The target is the beta subunit of prefoldin, a molecular chaperone, from a Candidatus Pacearchaeota archaeon. Its site is a helical surface where leucines and other nonpolar side chains lie beside glutamines and a glutamate.

Target sequence: MDAASRQKIQDLQVLEQNLQNLLIQRQNLQADLNETTNALEEVNKTSDTIYKMVGSIMIVVDKKITLDELEEKKKLIELHSNSIAKQESLIESRAKELQQELKELLENKSTSSSK

The binder is a 126-residue nanobody, with each chain numbered sequentially and no antibody scheme applied.

Starting sequence: QVQLVESGGGLVQAGGSLRLSCAVSGRTFGNLQPGWFRQAPGKEREFVATIFRLLGVTLYADSVKGRFTISRDTAKNMVFLQMNSLKIEDTALYYCAVSSKGLWDDDTPSSGDTYWGQGTQVTVSS

A model of the two together, with the target as the first chain:
């Protein structure tokens, strides 16, 4: 196998690693989204005093401010998730290009090329 | 540690088909790339096929291209090799492998980067 083909295989390996890292990030964001959504639901339906852990102590917090903070956090999580989805799409497109280029190199054998 | 268990080998007539399975288990699979190799008696172990688990890209040895298909089931952590139009020269001990350095072509990764199964025998008769 020539140097051009080996390079494209290495590029695929890097893309695979990048995609795996994005999967881990997506899993973390899903957990954060679930936690934030659950907190929004509980704060919305309670009339009781709401507390926030600050270090080792609990302090009383305002319901309206807490709801606003949770909604903003949810929005940021959703924006980050959209960014990850775009990165995944770009990786998939590049992988398809590399696969086609590698297929052409192996079928031709007499030509080592990059475009 | 990583453990690999192959199954699905056997005796088949030329022109027939077999499907090999590999169950991968252990501590972590991270970015380990799975593949299939084979070794005929008196010959060196040779690459057969590999798949990039997340990307879905597949690579094949020229000798099996168009006849063999590698696939995976990510949820079950399994890798498969569908072998069609089998020839007598396909007779070999087939190994499942996973590697941190990738598996392709006539390159044999070092044993420190690769985990191997025990192999499953495929015998093709005329």
């Amino acid at each position: 196998m020539d140097a051009a083909s080996r390079q494209k295989i290495q590029d695929l390996q890097v893309l695979e690693q990048n995609l795996q890292n994005l999967l881990i990030q997506r899993q973390n964001l899903q957990a954060d989204l679930n936690e934030t959504t659950n907190a929004l639901e509980e704060v919305n339906k309670t009339s009781d005093t709401i507390y926030k852990m600050v270090g080792s102590i609990m302090i009383v917090v305002d319901k309206k401010i807490t709801l606003d903070e949770l909604e903003e956090k949810k929005k940021l999580i959703e924006l980050h998730s959209n960014s990850i989805a775009k990165q995944e799409s770009l990786i998939e497109s590049r992988a398809k290009e590399l696969q086609q280029e590698l297929k052409e190199l192996l079928e031709n054998k007499s030509t080592s090329s990059s475009k | 540690q990583v453990q690999l268990v192959e199954s699905g080998g056997g005796l088949v007539q030329a022109g027939g088909s077999l499907r090999l399975s590999c169950a991968v288990s252990g501590r972590t699979f991270g970015n380990l790339q799975p593949g299939w190799f084979r070794q005929a008696p008196g010959k060196e172990r040779e690459f057969v096929a590999t798949i990039f688990r997340l990307l879905g890209v597949t690579l094949y040895a020229d000798s099996v291209k168009g006849r063999f298909t590698i696939s995976r089931d990510t949820a079950k952590n399994m890798v498969f090799l569908q072998m069609n139009s089998l020839k007598i020269e396909d007779t070999a001990l087939y190994y499942c492998a996973v590697s941190s350095k990738g598996l392709w072509d006539d390159d044999t990764p070092s044993s420190g980067d690769t985990y191997w199964g025990q192999g499953t025998q495929v015998t093709v008769s005329s």

All structures and effects described here are computed predictions, not measurements, and real binding may differ.

At the start, the binder's CDR2 loop supplies most of the contact, packing around the target's Leu12 and hydrogen bonding through its backbone to the target's Glu16. CDR3 reaches the target's Met1, Arg6, Ile9 and Gln13. Each round mutates the current lead, the best binder so far.

Round one puts aspartate in place of Phe52, tyrosine in place of Leu59 and phenylalanine in place of Asp105. Following these mutations, the binder is predicted to bind far less tightly. No reliable pose emerges. In the lead, Phe52 covers the target's Leu12, Gln13 and Glu16, Leu59 meets its Ile9 and Leu102, and Asp105 only grazes its Met1. Trading an aromatic ring for a negative charge beside Glu16 is plausibly costly.

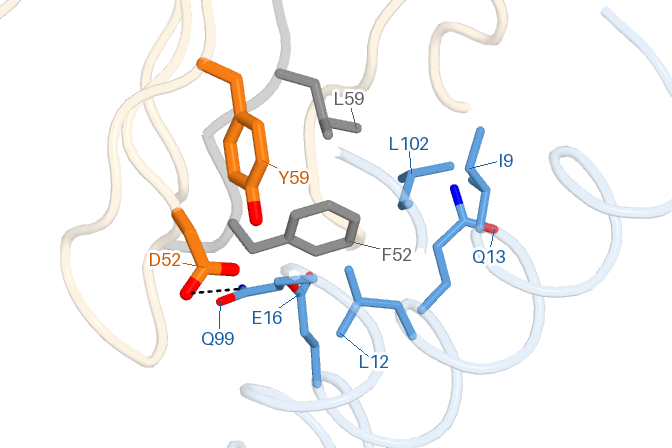
Aspartate in place of Phe52 and tyrosine in place of Leu59 near target Ile9, Leu12, Glu16 and Leu102, with old side chains gray, new ones orange and target residues blue. The close-ups each come from a single predicted structure, whose polar contacts are dashed; the description keeps to bonds found in a majority of the models.

Round two has isoleucine in place of Leu54, aspartate in place of Leu55 and serine in place of Leu59. The prediction is greatly weakened binding, again without a dependable pose. The lead's Leu54 lies against target Glu16, Leu19 and Gln20, and its Leu55 against target Leu12, Leu15, Glu16 and Ala95. Polar replacements at 55 and 59 probably give up useful nonpolar packing.

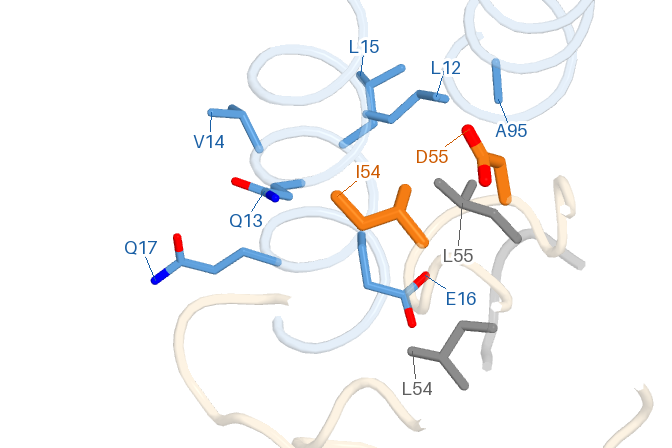
Isoleucine in place of Leu54 and aspartate in place of Leu55, laid onto the earlier pose near target Leu12, Leu15, Glu16 and Ala95.

Round three, with serine in place of Gln33, tyrosine in place of Trp104 and glutamate in place of Asp107, is predicted to roughly preserve affinity. Position 33, in CDR1, hardly reaches the target either way. Tyr104 keeps contact with target Ile9 but lets go of Met1, and Glu107 loses the salt bridge to target Arg6, which suggests that bridge is dispensable. The lead stands.

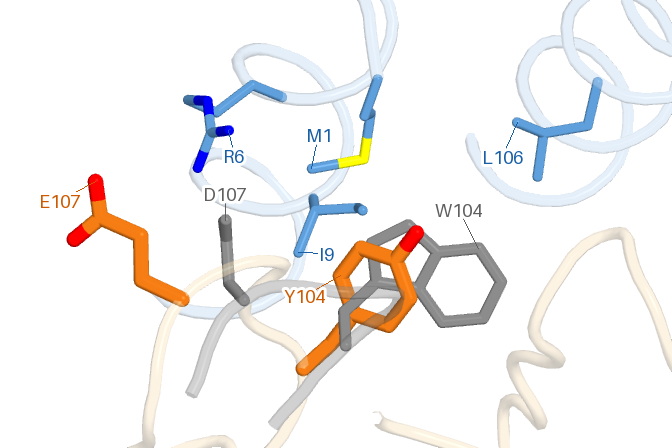
Tyrosine in place of Trp104 and glutamate in place of Asp107, with target Met1, Arg6 and Ile9.

Round four brings tryptophan in place of Phe52, histidine in place of Leu55 and lysine in place of Asp107. Predicted binding deteriorates sharply. With no trustworthy pose, we can only suggest causes: a bulkier ring over target Leu12, a polar ring beside target Leu15, or a positive charge facing target Arg6.

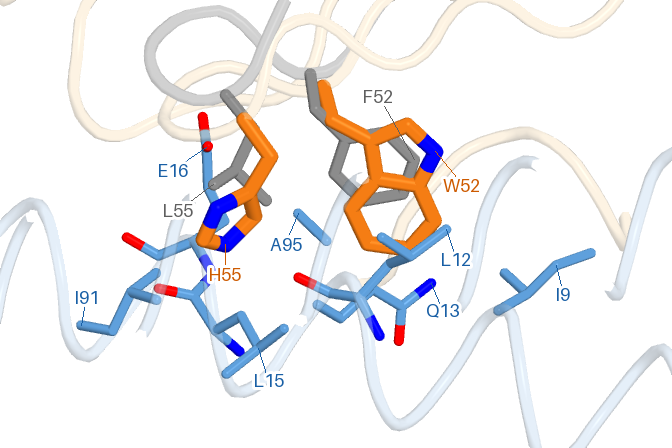
Histidine in place of Leu55 and tryptophan in place of Phe52, overlaid on the earlier pose with target Leu12, Gln13, Leu15 and Glu16.

Round five takes alanine in place of Leu55, asparagine in place of Leu59 and phenylalanine in place of Trp104. The computed verdict is strongly destabilizing for binding, and the placement is uncertain. Alanine likely cannot fill the space between target Leu12, Leu15 and Ala95, while the other mutations offer less nonpolar surface to target Ile9.

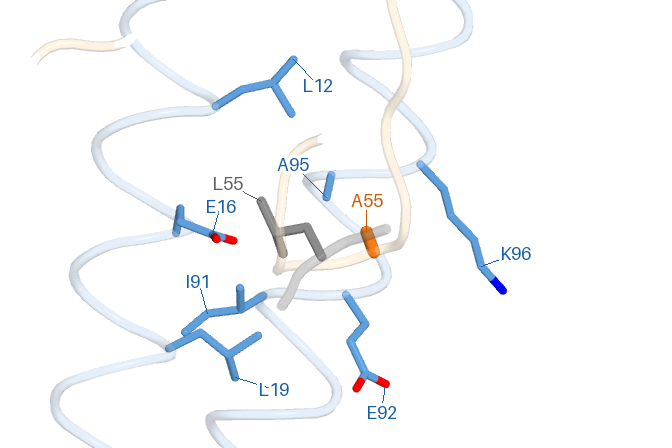
Alanine in place of Leu55, set on the earlier pose among target Leu12, Glu16, Leu19 and Ala95.

With alanine in place of Gln33 and valine in place of Leu55, round six is expected to give a far inferior binder. It too lacks a credible pose. Gln33 only brushes target Gln13 and was replaced uneventfully in round three, so suspicion falls on valine. It is nonpolar, but shorter than leucine and branched next to the backbone, so shape appears to matter.

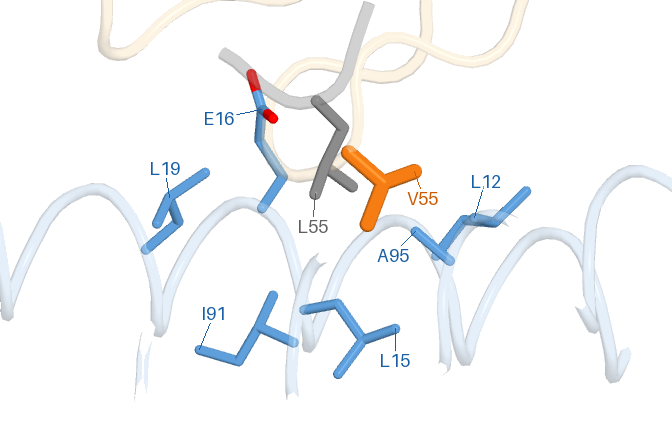
Valine in place of Leu55, laid onto the earlier pose beside target Leu12, Leu15, Glu16 and Ala95.

Round seven installs isoleucine in place of both Phe52 and Leu54, and the binder is predicted to hold much less tightly. No convincing complex forms. Both original residues press against target Glu16, and isoleucine's branching may disturb the loop that hydrogen bonds to it.

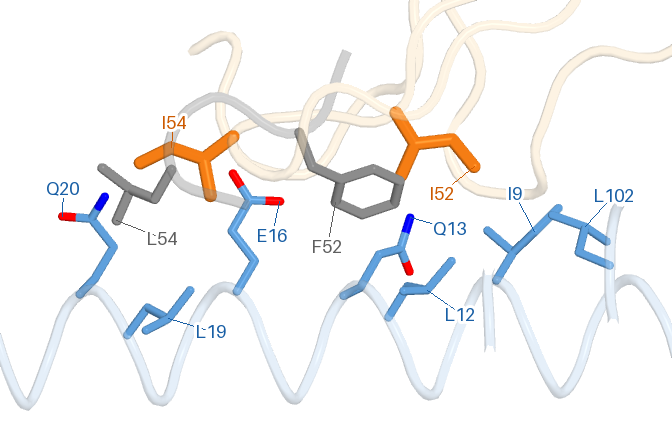
Isoleucine in place of Leu54 and Phe52, with target Leu12, Gln13, Glu16, Leu19 and Gln20.

For round eight, asparagine in place of both Gln33 and Leu54, the prediction is improved binding. Asn54 retains the backbone hydrogen bond to target Glu16, adds side-chain bonds to Glu16 and Gln20, and packs against Leu19 and Leu23. A small amide seems to suit this partly polar spot, although Asn33, which only skims Glu16, may contribute. The binder's Arg53 loses its backbone bond to Glu16, and its Leu55 loses contact with target Leu12. Both asparagines pass into the new lead.

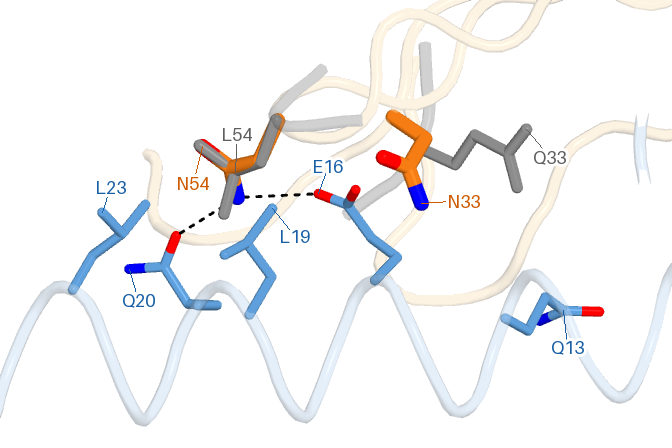
Asparagine in place of Leu54 and Gln33, with target Gln13, Glu16, Leu19, Gln20 and Leu23.

Round nine, phenylalanine in place of Leu55 and methionine in place of Asp107, is predicted to lower affinity greatly. The pose is unresolved. The lead's Leu55 now sits among target Leu15, Glu16, Leu19 and Ala95, where a rigid ring may fit poorly. Methionine also cannot form a salt bridge with target Arg6, though round three tolerated that loss.

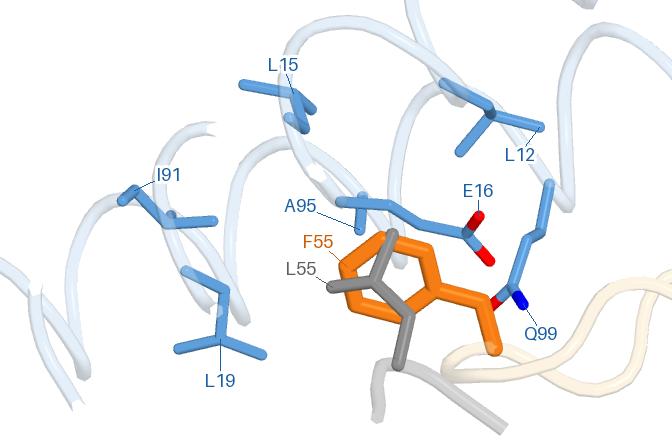
Phenylalanine in place of Leu55, among target Leu15, Glu16, Leu19 and Ala95.

Round ten uses tryptophan in place of Arg53 and tyrosine in place of Trp104, and predicted binding improves. Where Arg53 scarcely met target Glu16, Trp53 hydrogen bonds to it through the backbone. Tyr104 covers target Met1 and Ile9 as tryptophan did. Any effect of the new ring at 53 may be indirect, through loop shape, but the mutations are not separated. Both are carried forward.

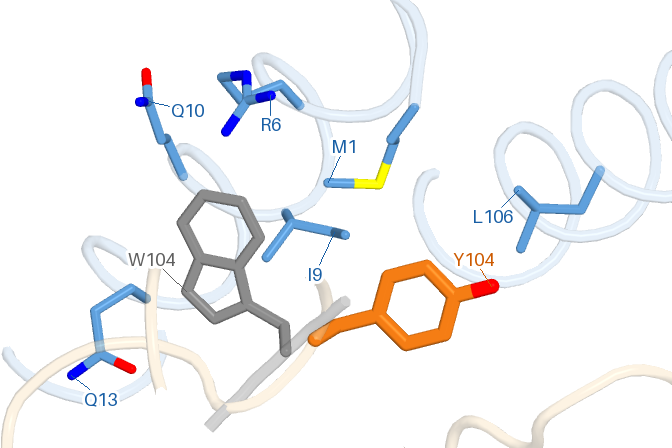
Tyrosine in place of Trp104, with target Met1, Arg6, Ile9 and Leu106.

Round eleven tries tyrosine in place of Phe52 and methionine in place of Trp53. The computed verdict is heavily destabilizing for binding. Yet Tyr52 still rests on target Leu12, Gln13 and Glu16, and Met53 keeps the backbone bond to Glu16. The contacts do not explain this loss.

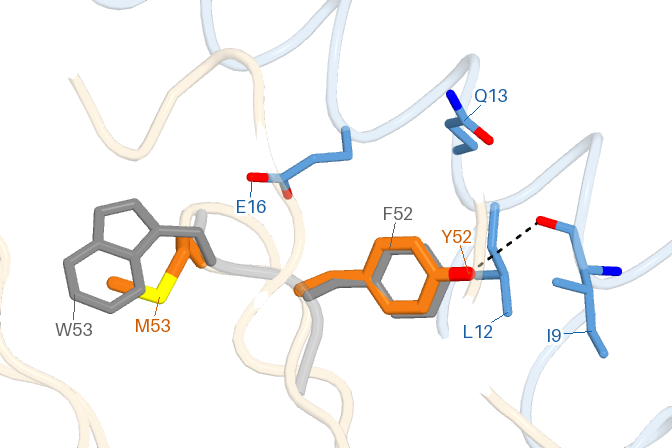
Tyrosine in place of Phe52 and methionine in place of Trp53, with target Leu12, Gln13 and Glu16.

With phenylalanine in place of Asn54, tyrosine in place of Leu55 and leucine in place of Asp107, round twelve is expected to yield a much poorer binder. No pose can be trusted. Asp107 has no lasting contact in this lead, so the likelier trouble is neighbouring rings crowding CDR2 and removing the side-chain bonds to target Glu16 and Gln20.

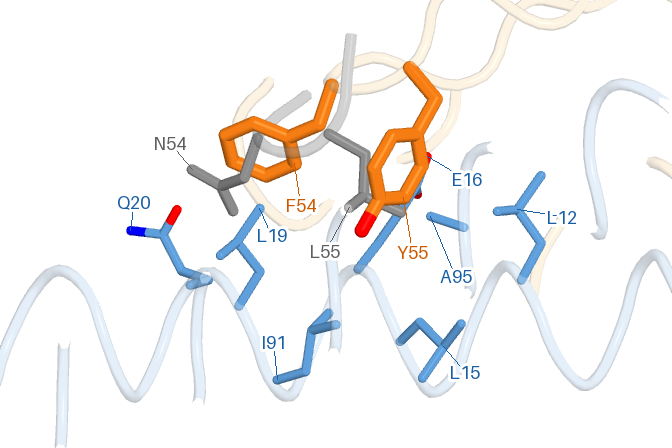
Tyrosine in place of Leu55 and phenylalanine in place of Asn54, with target Leu15, Glu16, Leu19 and Gln20.

Following round thirteen's aspartate in place of Asn31, valine in place of Asn54 and aspartate in place of Val57, the binder is predicted to bind less tightly. Asp31 gains a backbone bond to target Gln20, and Asp57 bonds to target Gln99 but leaves Leu12. Val54 cannot make asparagine's side-chain bonds, and the binder's Leu55 and Leu59 lose target Leu15 and Leu102 respectively. The new bonds apparently fail to repay these losses.

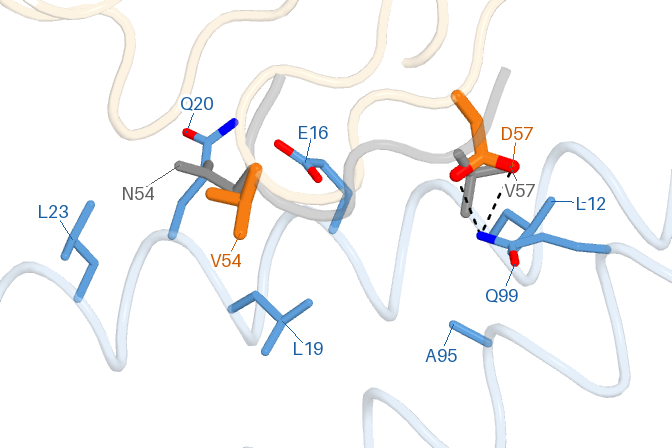
Valine in place of Asn54 and aspartate in place of Val57, with target Leu12, Glu16, Gln20 and Gln99.

In round fourteen, tyrosine in place of Asn33, serine in place of Asn54 and isoleucine in place of Leu59 leave predicted binding about unchanged. Ser54 keeps backbone and side-chain bonds to target Glu16, perhaps the essential job here, while releasing Gln20 and Leu23. Tyr33 packs against target Gln13, to which the lead's Asn33 now hydrogen bonds, and Ile59 holds target Leu102 but not Ile9. Elsewhere, the binder's Gly30 gains a backbone bond to Gln20, its Leu55 regains Leu12, and its Asp105 loses a salt bridge to Arg6. The lead is retained.

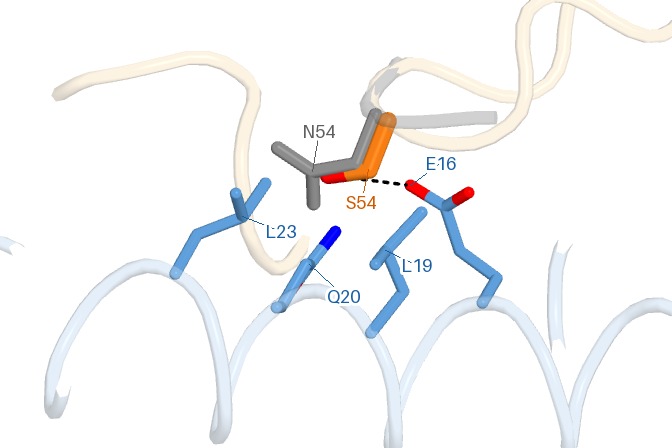
Serine in place of Asn54, with target Glu16, Leu19, Gln20 and Leu23.

Round fifteen, histidine in place of Asn33 and glutamine in place of Asp105, is predicted to be roughly affinity-preserving. The hydrogen bond to target Gln13 and the salt bridge to target Arg6 both disappear, so neither seems essential. The lead stays.

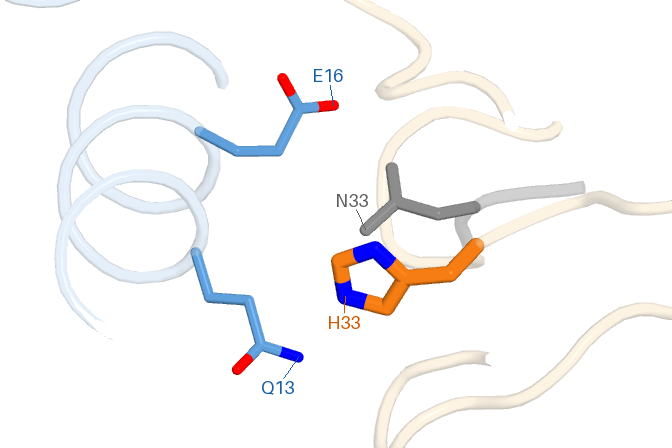
Histidine in place of Asn33, beside target Gln13 and Glu16.

Round sixteen has asparagine in place of Gly30, phenylalanine in place of Leu55 and asparagine in place of Leu59. Predicted binding falls steeply, with no settled pose. Gly30 only grazes target Gln20 in the lead. The other mutations, each seen in an earlier large loss, plausibly spoil packing at target Leu15 and Leu102.

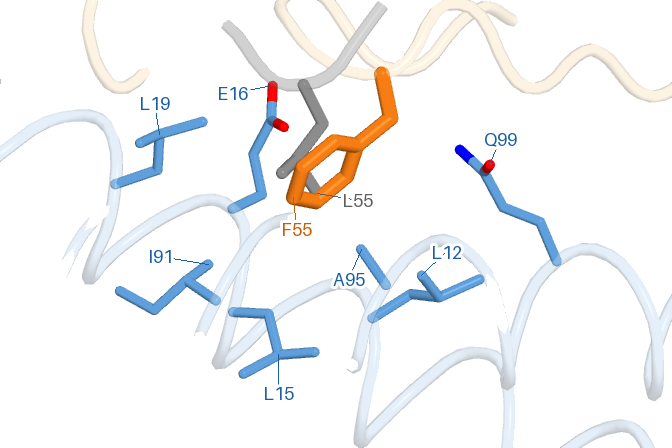
Phenylalanine in place of Leu55, with target Leu12, Leu15, Leu19 and Ala95.

Round seventeen introduces isoleucine in place of Asn31, valine in place of Leu32 and proline in place of Gly102. The computed verdict is stabilizing for binding. The binder's Pro102 packs against target Ile9 and Gln13, where glycine made almost no contact, and may also stiffen CDR3. Ile31 has no stable contact, but Val32 newly meets target Glu16. The binder's Phe29 settles on target Gln20 and Ile24, and its Gly30 backbone bonds to Gln20. This broader footprint seems to outweigh the loss of Trp53's bond to Glu16, Asn54's bond to Gln20 and Asp105's bridge to Arg6. All three mutations enter the lead.

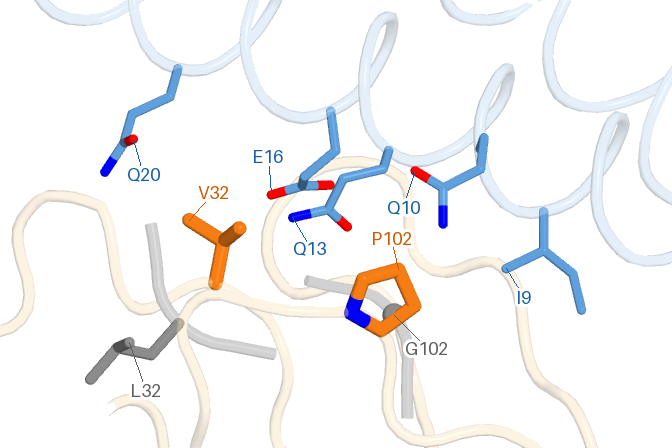
Proline in place of Gly102 and valine in place of Leu32, with target Ile9, Gln13, Glu16 and Gln20.

With tyrosine in place of Asn33, phenylalanine in place of Leu59 and phenylalanine in place of Tyr104, round eighteen is expected to give an inferior binder. Phe59 adds target Leu12 to its contact with Leu102, but Phe104 keeps only target Ile9, losing Met1 and Leu106. Tyr33 swaps the hydrogen bond to target Gln13 for packing on Glu16, and the binder's Ser100 loses its backbone bond to Gln13. These losses together may explain the decline.

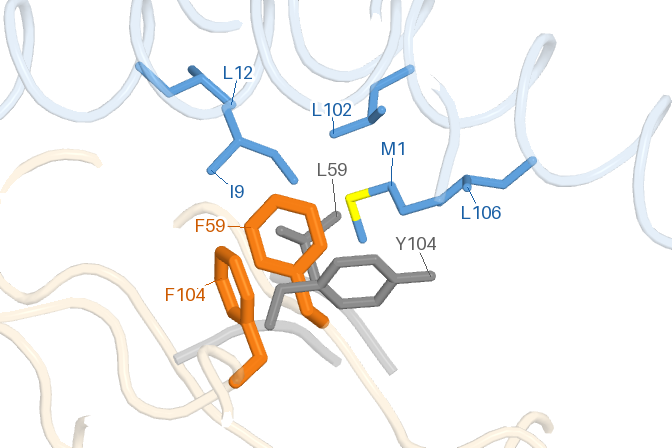
Phenylalanine in place of Tyr104 and Leu59, with target Met1, Ile9, Leu12, Leu102 and Leu106.

The best design is therefore round seventeen's, carrying Ile31, Val32, Asn33, Trp53, Asn54, Pro102 and Tyr104. Its interface is confidently modelled, and its predicted binding is far better than the starting design's.

Final sequence: QVQLVESGGGLVQAGGSLRLSCAVSGRTFGIVNPGWFRQAPGKEREFVATIFWNLGVTLYADSVKGRFTISRDTAKNMVFLQMNSLKIEDTALYYCAVSSKPLYDDDTPSSGDTYWGQGTQVTVSS

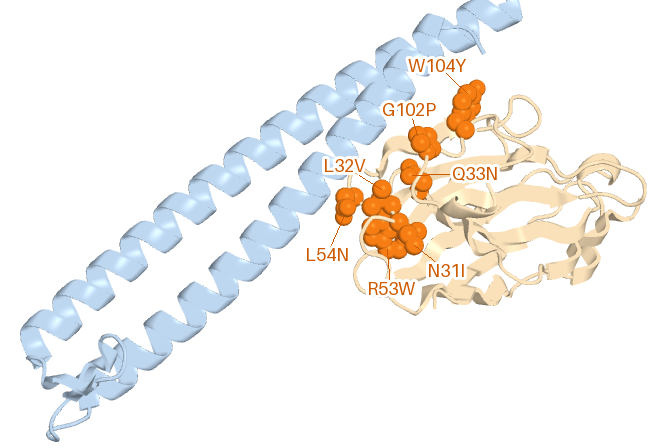
The whole final complex, with the target pale blue, the binder pale orange and side chains that differ from the start as orange spheres.

What does this target want? Remembering that no mutation was tested alone, the predictions favor a closely fitted CDR2. That means phenylalanine at binder position 52 over target Leu12, Gln13 and Glu16, and leucine at 55 among target Leu12, Leu15, Leu19 and Ala95. Every variant replacing either fares far worse. Position 54 is best served by a small hydrogen-bonding side chain facing target Glu16, asparagine or possibly serine, with tryptophan beside it at 53. Positions 57 and 59 suit aliphatic side chains against target Leu12 and Leu102.

Around this core, the predictions favor CDR1 reaching target Glu16, Gln20 and Ile24, as it does with Ile31 and Val32, and CDR3 covering target Ile9 with proline at 102 and tyrosine at 104. Position 33 is fairly tolerant, and the Arg6 salt bridges of Asp105 and Asp107 appear optional. The things to avoid are acidic residues in the nonpolar CDR2 contacts, bulky or beta-branched residues at 54, and small polar or aromatic ones at 59.